# Mutational analysis of a minibinder against a RidA family protein

The target was a RidA family protein from Paracoccaceae, possibly a single domain of the full protein. Its site comprised a helical face, a neighboring strand and the adjoining loops.

Target sequence: MGPAPLSPAVVIEDFVYLSGQVGIDPATGKIVEGGIEEQTRQTMENIKALLAAEGLTPDHVVKSLCFITDVANFTAMNGVYKTYFADPKPARSTVGIVLADPTLLVEIEVIAHRRAA

Starting binder sequence: SDLLSDKELKLFKKALKDMFKNDGGDKARSIELEIIDVLNSKGEIEDAIRVHILWGKADDDDEDNWWYDEIILPRVEIKNQRKLIKKWKKENQ

The predicted pose of the binder on its target:
């Protein structure tokens, strides 16, 4: 059991469920500087790293939930987000929310399937 | 009220349509707004806006190649919705 009250990934059969990721650089533990584009990029890189630990790539993602704190940021978030996925892209829902740290602009969680690619 | 009025919803739809007009070669072919019920952090039912987006490549009129997307905007987002409406009105009036 890890020291955190959650697992970054849970594997059940062919499904891999990831915890929500945010724009925190794992090397520094700090929210990356810049805005929505930089935070989205870091978020997706964190997701990529968790997938790689399970032997997967973004091509294995079948569903994503995207949480943004301002609807005006959607197109900038999407412009970065979509560069990580080839067709067919994962199913997606986006929700406007408040995040606990007000400097965080985006959180993304994904579900992957080992045979989706 | 706690949600956009009918007049504000029409303006919000126009603001979203303008914002989604060109998203890196993608185009919102249609946008529809739906009022839905959600649970807030106190467990109470409150209204939210579901934004239905039908996307397609801007140069591809074949509807078989278009795809669905959605944004859920709970009450916490209402200030941002109104801000977007104000920005759009200023730019278009």
């Amino acid at each position: 059991m890890g020291p955190a009250p959650l697992s970054p990934a849970v594997v059940i059969e062919d499904f891999v469920y990831l915890s929500g990721q945010v724009g925190i650089d794992p090397a520094t533990g700090k929210i990356v500087e810049g805005g929505i584009e930089e935070q989205t990029r870091q978020t997706m890189e964190n997701i990529k790293a968790l997938l790689a630990a399970e032997g997967l790539t973004p091509d294995h993602v079948v569903k994503s939930l995207c949480f943004i704190t301002d609807v005006a940021n959607f197109t900038a978030m999407n412009g970065v987000y979509k560069t990580y996925f080839a067709d067919p892209k994962p199913a997606r829902s986006t929700v406007g929310i408040v995040l606990a740290d007000p400097t965080l602009l985006v959180e993304i969680e994904v579900i992957a399937h080992r045979r989706a690619a | 009220s706690d949600l956009l009025s009918d007049k504000e919803l029409k303006l919000f739809k126009k603001a979203l349509k303008d914002m989604f007009k060109n998203d890196g070669g993608d185009k919102a072919r249609s946008i529809e707004l739906e009022i839905i019920d959600v649970l807030n952090s106190k467990g109470e039912i409150e209204d939210a806006i579901r934004v239905h987006i039908l996307w397609g490549k801007a140069d591809d009129d074949d509807e078989d190649n278009w795809w669905y997307d959605e944004i859920i905007l709970p009450r916490v987002e209402i200030k941002n919705q109104r801000k977007l409406i104000k920005k759009w009105k200023k730019e278009n009036q």

In the starting complex, strand 3 of the 93-residue binder paired with the target strand spanning R92 to G96. Binder helix 1 lay against target A72, F74 and T75, and helix 2 met the target loops containing T69, D70 and V98.

All structures, and all verdicts on whether a mutation strengthened, weakened or preserved binding, came from computation rather than experiment. Each design carried one or two binder mutations and was compared with the baseline, the best sequence up to that point.

## Design 1: I31L

In the I31L variant, the binder's predicted hold on the target was essentially unchanged. Position 31 lay in binder strand 1, where neither isoleucine nor leucine made persistent contact with the target. Exchanging similar hydrophobic side chains away from the interface presumably mattered little, and the starting sequence remained the baseline.

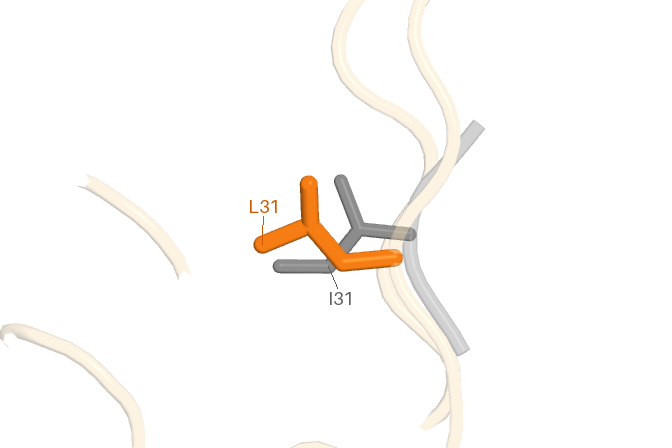
The I31L mutation, with no target residue near enough to draw; close-ups show the old side chain in gray, the new one in orange and target residues in blue. Only one of the repeated predictions is pictured each time, with dashes for its possible hydrogen bonds; the description keeps to bonds found in a majority of the models.

## Design 2: F20L and L73K

By the model's reckoning, the F20L/L73K variant was a far weaker binder than the baseline. Binder F20, in helix 1, had rested against target F74 and T75, and L73, in strand 3, against target V71. The variant could not be placed reliably on the target. A smaller side chain at 20 and a charge at 73 may both have undermined hydrophobic packing, but their effects were not separated. Neither was kept.

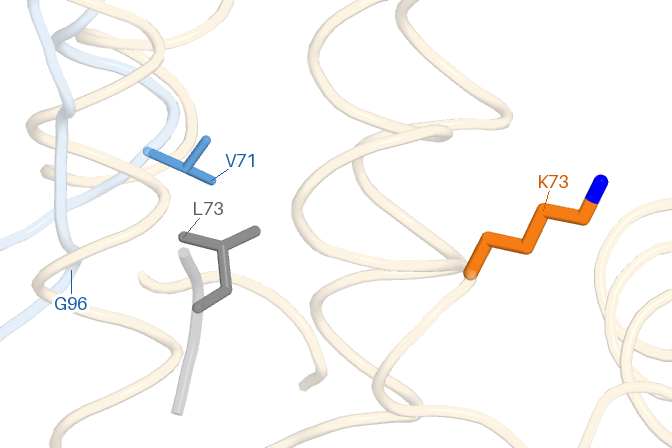
L73K near target V71 and G96, with the variant superimposed on the baseline pose.

## Design 3: D69N and L84S

For binding to the target, D69N with L84S was predicted to be strongly detrimental. Binder D69, in strand 3, had formed a salt bridge with target R92, while L84, in helix 2, had grazed target V71 and A72. No dependable binding mode emerged. Asparagine removed the charge needed for the salt bridge and serine removed hydrophobic bulk, so either could have contributed. The pair was discarded.

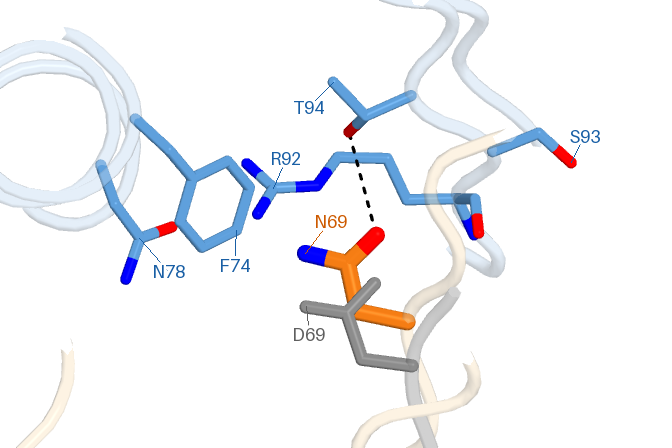
D69N with target F74, N78, R92, S93 and T94.

## Design 4: E77Q

The E77Q variant had higher predicted affinity than the baseline. Binder E77, in helix 2, had hydrogen-bonded to the backbone of target D70 and V71 and packed against D70 and G96, but its negative charge sat close to that of D70. Glutamine kept the G96 contact and bonded instead to the backbone of target T69 and I97. The gain probably reflected relief of charge repulsion by a neutral side chain of similar length that could both donate and accept hydrogen bonds. This design became the baseline.

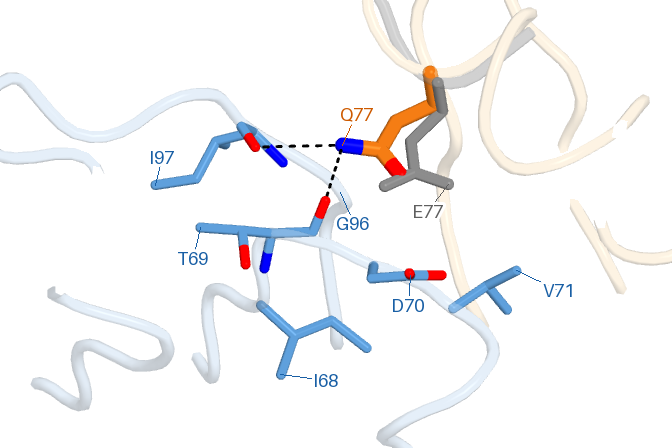
E77Q among target T69, D70, V71, G96 and I97.

## Design 5: D69H and N80H

Judged against the baseline, D69H with N80H conferred greatly diminished predicted binding. Binder N80, in helix 2, had hydrogen-bonded to the backbone of target T69 and leaned on target D70, while binder D69 had paired with target R92. The variant's position on the target was uncertain. Histidine lacks aspartate's negative charge and is bulkier than either original residue, which may have disturbed both sites. Neither mutation was retained.

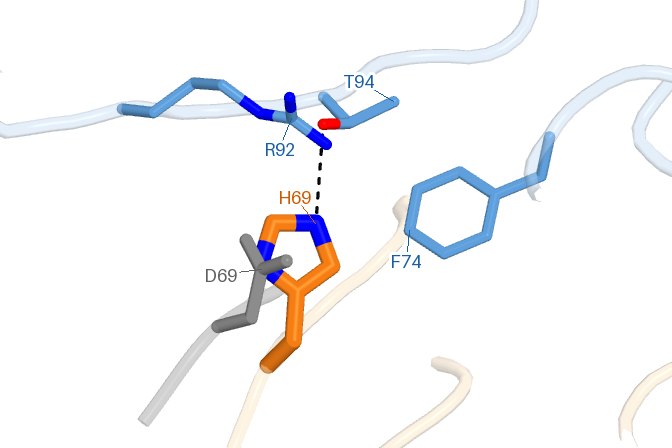
D69H beside target F74, R92 and T94.

## Design 6: K42D and Q81I

In the K42D/Q81I variant, the modelled hold on the target was stronger. Binder loop position 42 made no lasting target contact before or after mutation. In helix 2, Q81 had also made none, whereas I81 lightly touched target V71. Elsewhere, binder D23 lost its packing against target T75, and binder K83 its salt bridge to target D70. These changes did not readily explain the improvement, and neither mutation could be credited alone. Both entered the baseline.

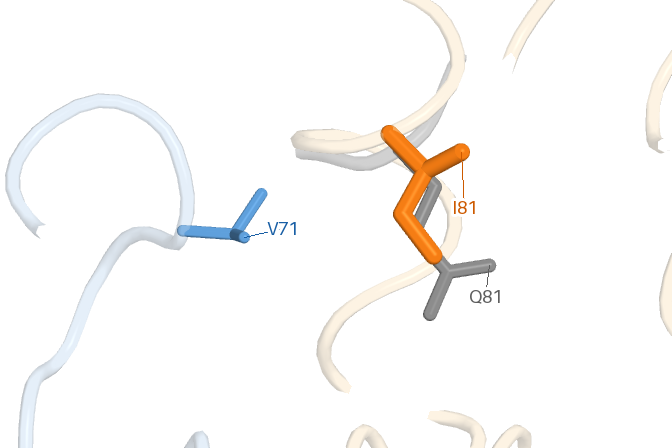
Q81I near target V71.

## Design 7: I71L

By the model's estimate, the I71L variant bound about as well as the baseline. Both side chains at this strand 3 position packed against target F74 and T94, and binder I53 gained a contact with F74. The patch appeared to accept either branching pattern in a hydrophobic residue of this size. Isoleucine was kept.

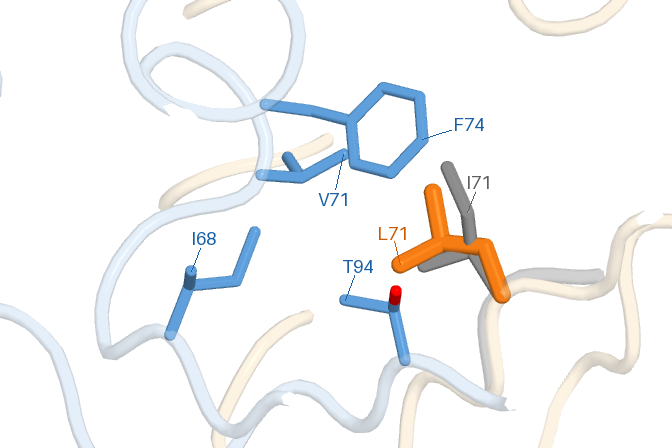
I71L with target I68, V71, F74 and T94.

## Design 8: M19I

M19I was predicted to be beneficial for binding. In the baseline, binder M19, in helix 1, only brushed target V71, A72 and T75, and isoleucine retained just the marginal contact with T75. The contacts therefore did not account for the gain, although a shorter, less flexible side chain might have fitted the interface edge more easily. M19I was carried forward.

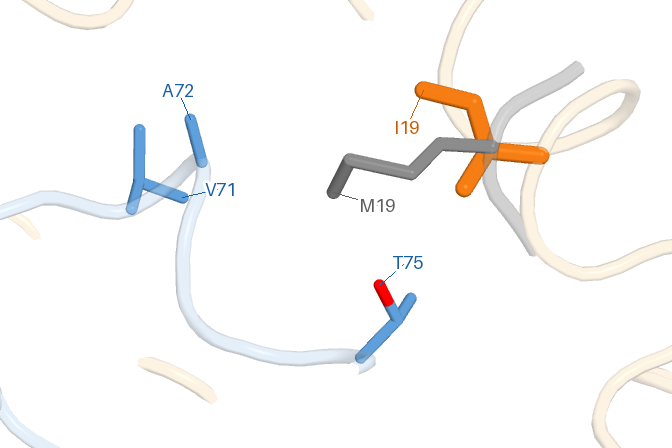
M19I near target V71, A72 and T75.

## Design 9: D69Y and Q77S

Predicted affinity was much lower for the D69Y/Q77S variant than for the baseline. Binder Y69 packed against target F74 in place of the salt bridge to R92. Binder Q77, which in this baseline bonded to the backbone of target T69 and V71, gave way to a serine that scarcely reached target G96 and I97. Binder D23 also lost hydrogen bonds to target N78 and K82, as did binder E70 to target S93. New packing of binder F12, L16 and I19 on target V71 and A72 apparently could not offset these polar losses. The baseline was unchanged.

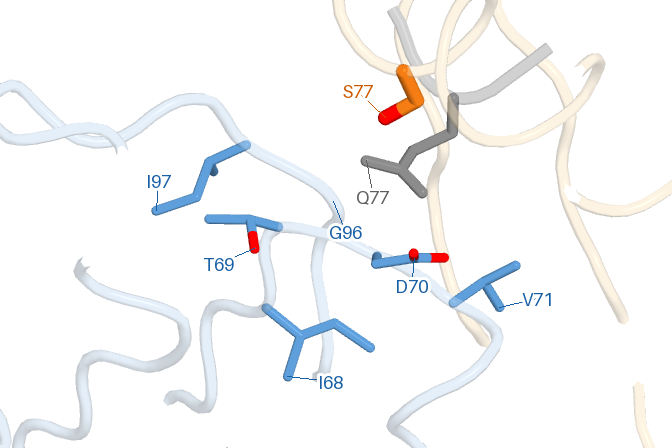
Q77S with target T69, D70, V71, G96 and I97.

## Design 10: D23Y and L84F

Relative to the baseline, D23Y with L84F reduced predicted binding. At binder loop position 23, tyrosine gave up aspartate's hydrogen bond to target N78, instead packing against target T75 and N78 and bonding to the backbone of T75 and G79. The backbone hydrogen bond to target K82 persisted, and binder F84 rested on target A72 as leucine had. Binder G24 and W67 gained contacts with target K82 and K89, respectively. The added contacts left the decline without an obvious explanation, and both mutations were dropped.

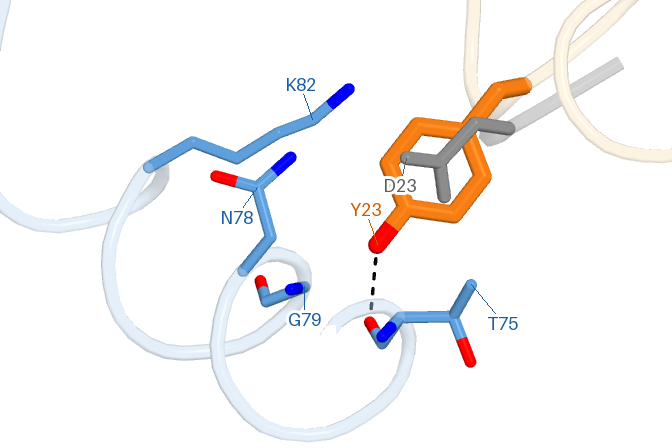
D23Y with target T75, N78, G79 and K82.

## Design 11: N80Q

In the N80Q variant, the computed hold on the target was far weaker. Binder Q80 only skimmed target T69 and D70, losing asparagine's hydrogen bond to the T69 backbone. Nearby, binder Q77 traded its backbone partner V71 for target I97, and binder D23 regained contact with target T75. Because the amide was preserved, the extra methylene probably put it out of register with the target loop. N80 was retained.

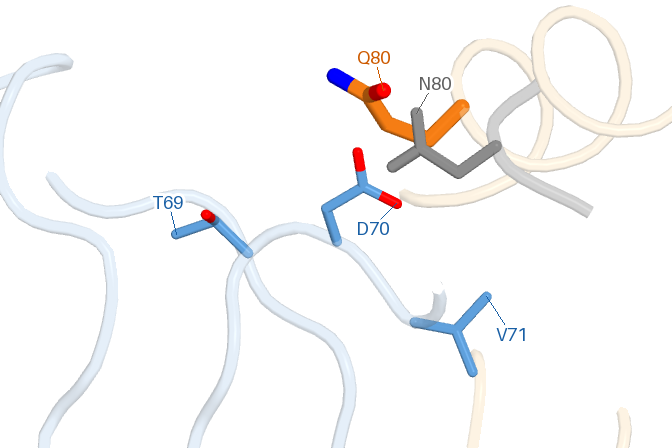
N80Q beside target T69, D70 and V71.

## Design 12: E70D and V76A

The model rated E70D/V76A a much weaker binder than the baseline. In strand 3, binder D70 preserved the backbone pairing with target T94 but lost glutamate's hydrogen bond and packing with target S93. In helix 2, binder V76 had packed against target I97 and V98, whereas alanine made only glancing contact with V98. Both side chains may have been too short, though their individual costs were unresolved. Neither was adopted.

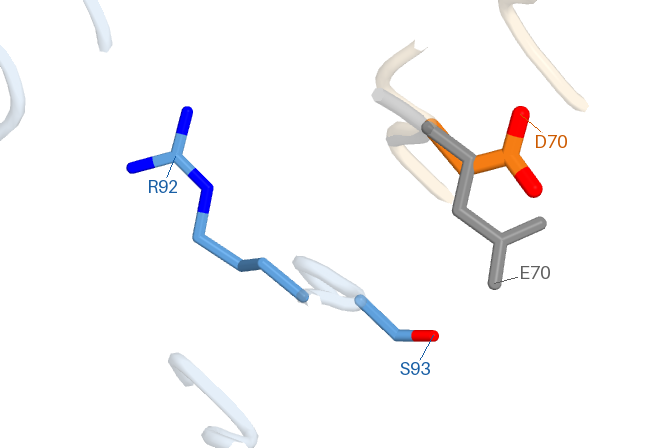
E70D near target R92 and S93.

## Design 13: E70W and N80I

Together, E70W and N80I were predicted to be highly detrimental to binding. Binder W70 lost the interactions with target S93 and the backbone pairing with T94, which it now hardly touched. Binder I80 still packed against target D70, but its side chain could not hydrogen-bond to target T69, and binder Q77 lost its bond to target V71. Helix 1 gained packing on target V71 and A72, yet hydrophobic contact again seemed a poor substitute for well-placed hydrogen bonds. The pair was rejected.

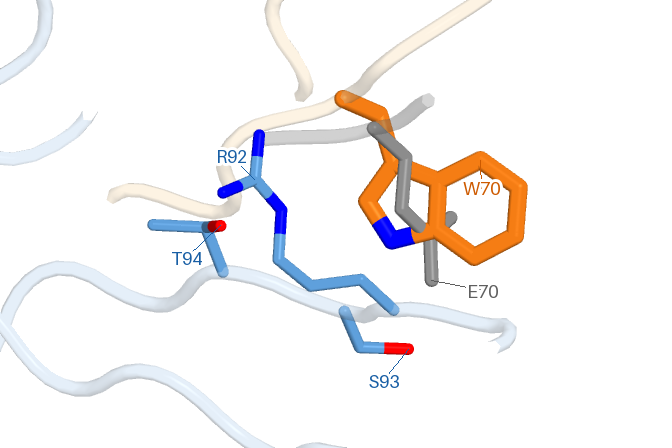
E70W with target R92, S93 and T94.

## Design 14: D69E

The D69E variant had far lower computed affinity than the baseline. Binder E69 kept the salt bridge to target R92, but its neighbor E70 lost its contacts with target S93 and its backbone pairing with T94. New contacts from binder F12, D23 and Q77 to target V71, T75 and I97, respectively, did not compensate. Charge alone thus appeared insufficient, perhaps because the longer side chain displaced this end of strand 3. D69 was kept.

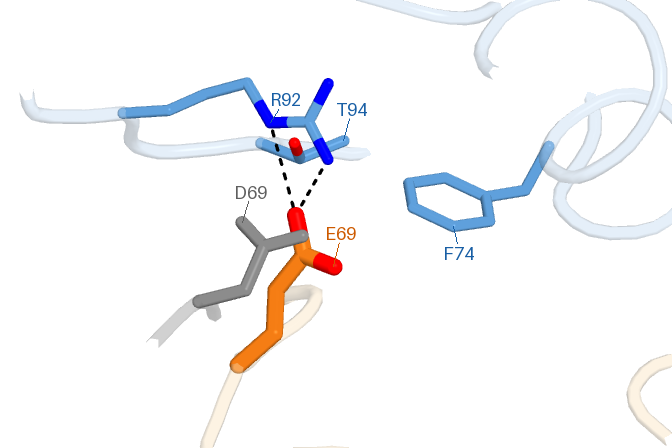
D69E beside target F74, R92 and T94.

## Design 15: P74Q

Compared with the baseline, P74Q sharply diminished predicted binding. Binder P74, in the loop between strand 3 and helix 2, had packed against target V95 and G96. Glutamine made only faint contact with these residues and I97. Proline's compact ring probably both fitted this surface and stiffened the connection to the helix. The mutation was not kept.

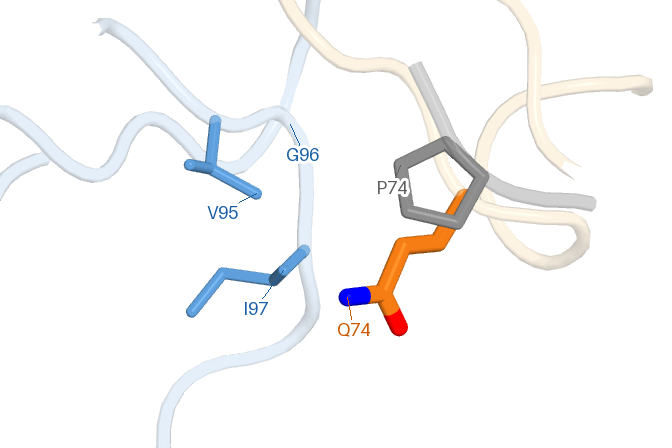
P74Q with target V95, G96 and I97.

## Design 16: I72H and Q77R

In the I72H/Q77R variant, the predicted hold on the target was much weaker. Binder I72, in strand 3, had formed backbone hydrogen bonds with target T94 and G96 and packed against V95, while binder Q77 had bonded to the backbone of target T69 and V71. No trustworthy pose was obtained. Histidine may have suited the strand pairing poorly, and arginine may have been too large despite the nearby acidic target D70. Both were discarded.

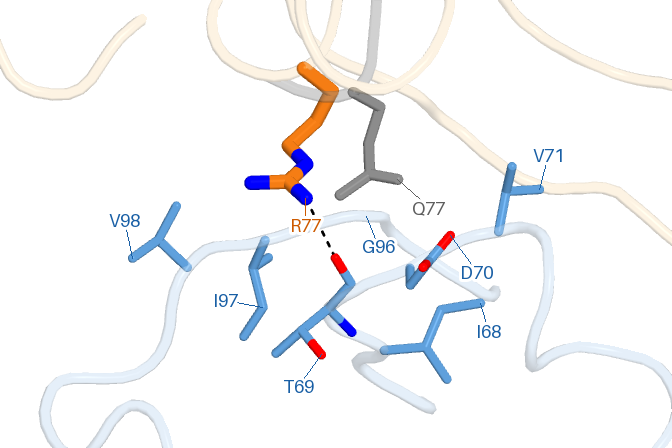
Q77R among target T69, D70, V71, G96, I97 and V98.

## Final design and requirements of the site

The best sequence was design 8, which combined M19I, K42D, E77Q and Q81I. It was predicted to bind far better than the starting design, with a confidently modelled interface.

Final binder sequence: SDLLSDKELKLFKKALKDIFKNDGGDKARSIELEIIDVLNSDGEIEDAIRVHILWGKADDDDEDNWWYDEIILPRVQIKNIRKLIKKWKKENQ

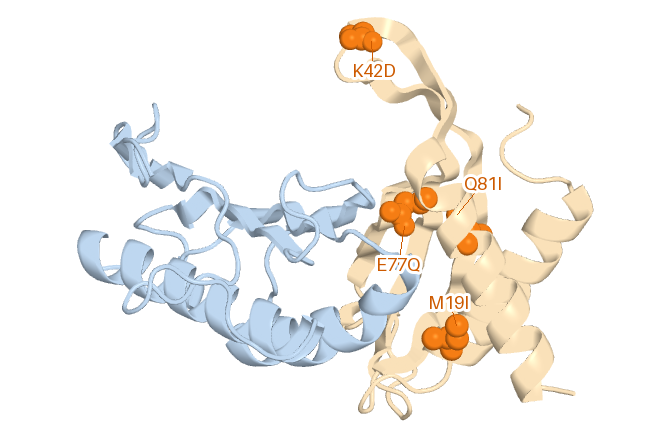
The final complex, with the target in pale blue, the binder in pale orange and side chains that differ from the start as orange spheres.

The predictions favored a binder strand paired with target T94 and G96 through the backbones of E70 and I72. Beside it, they favored aspartate at binder position 69 for target R92, glutamate at 70 for S93, isoleucine or leucine at 71 for F74, and proline at 74 for V95 and G96. The target loop around T69 and D70 was best served by neutral amides of particular lengths, glutamine at binder position 77 and asparagine at 80.

Binder F20, L73, V76 and L84 supplied hydrophobic packing, and D23 and D26 engaged target N78 and K82, although none of these was mutated alone. Isoleucine was preferred to methionine at peripheral position 19. The predictions argued against placing a negative charge beside target D70, lengthening binder side chains 69 or 80, and trading the strand's hydrogen bonds for hydrophobic bulk.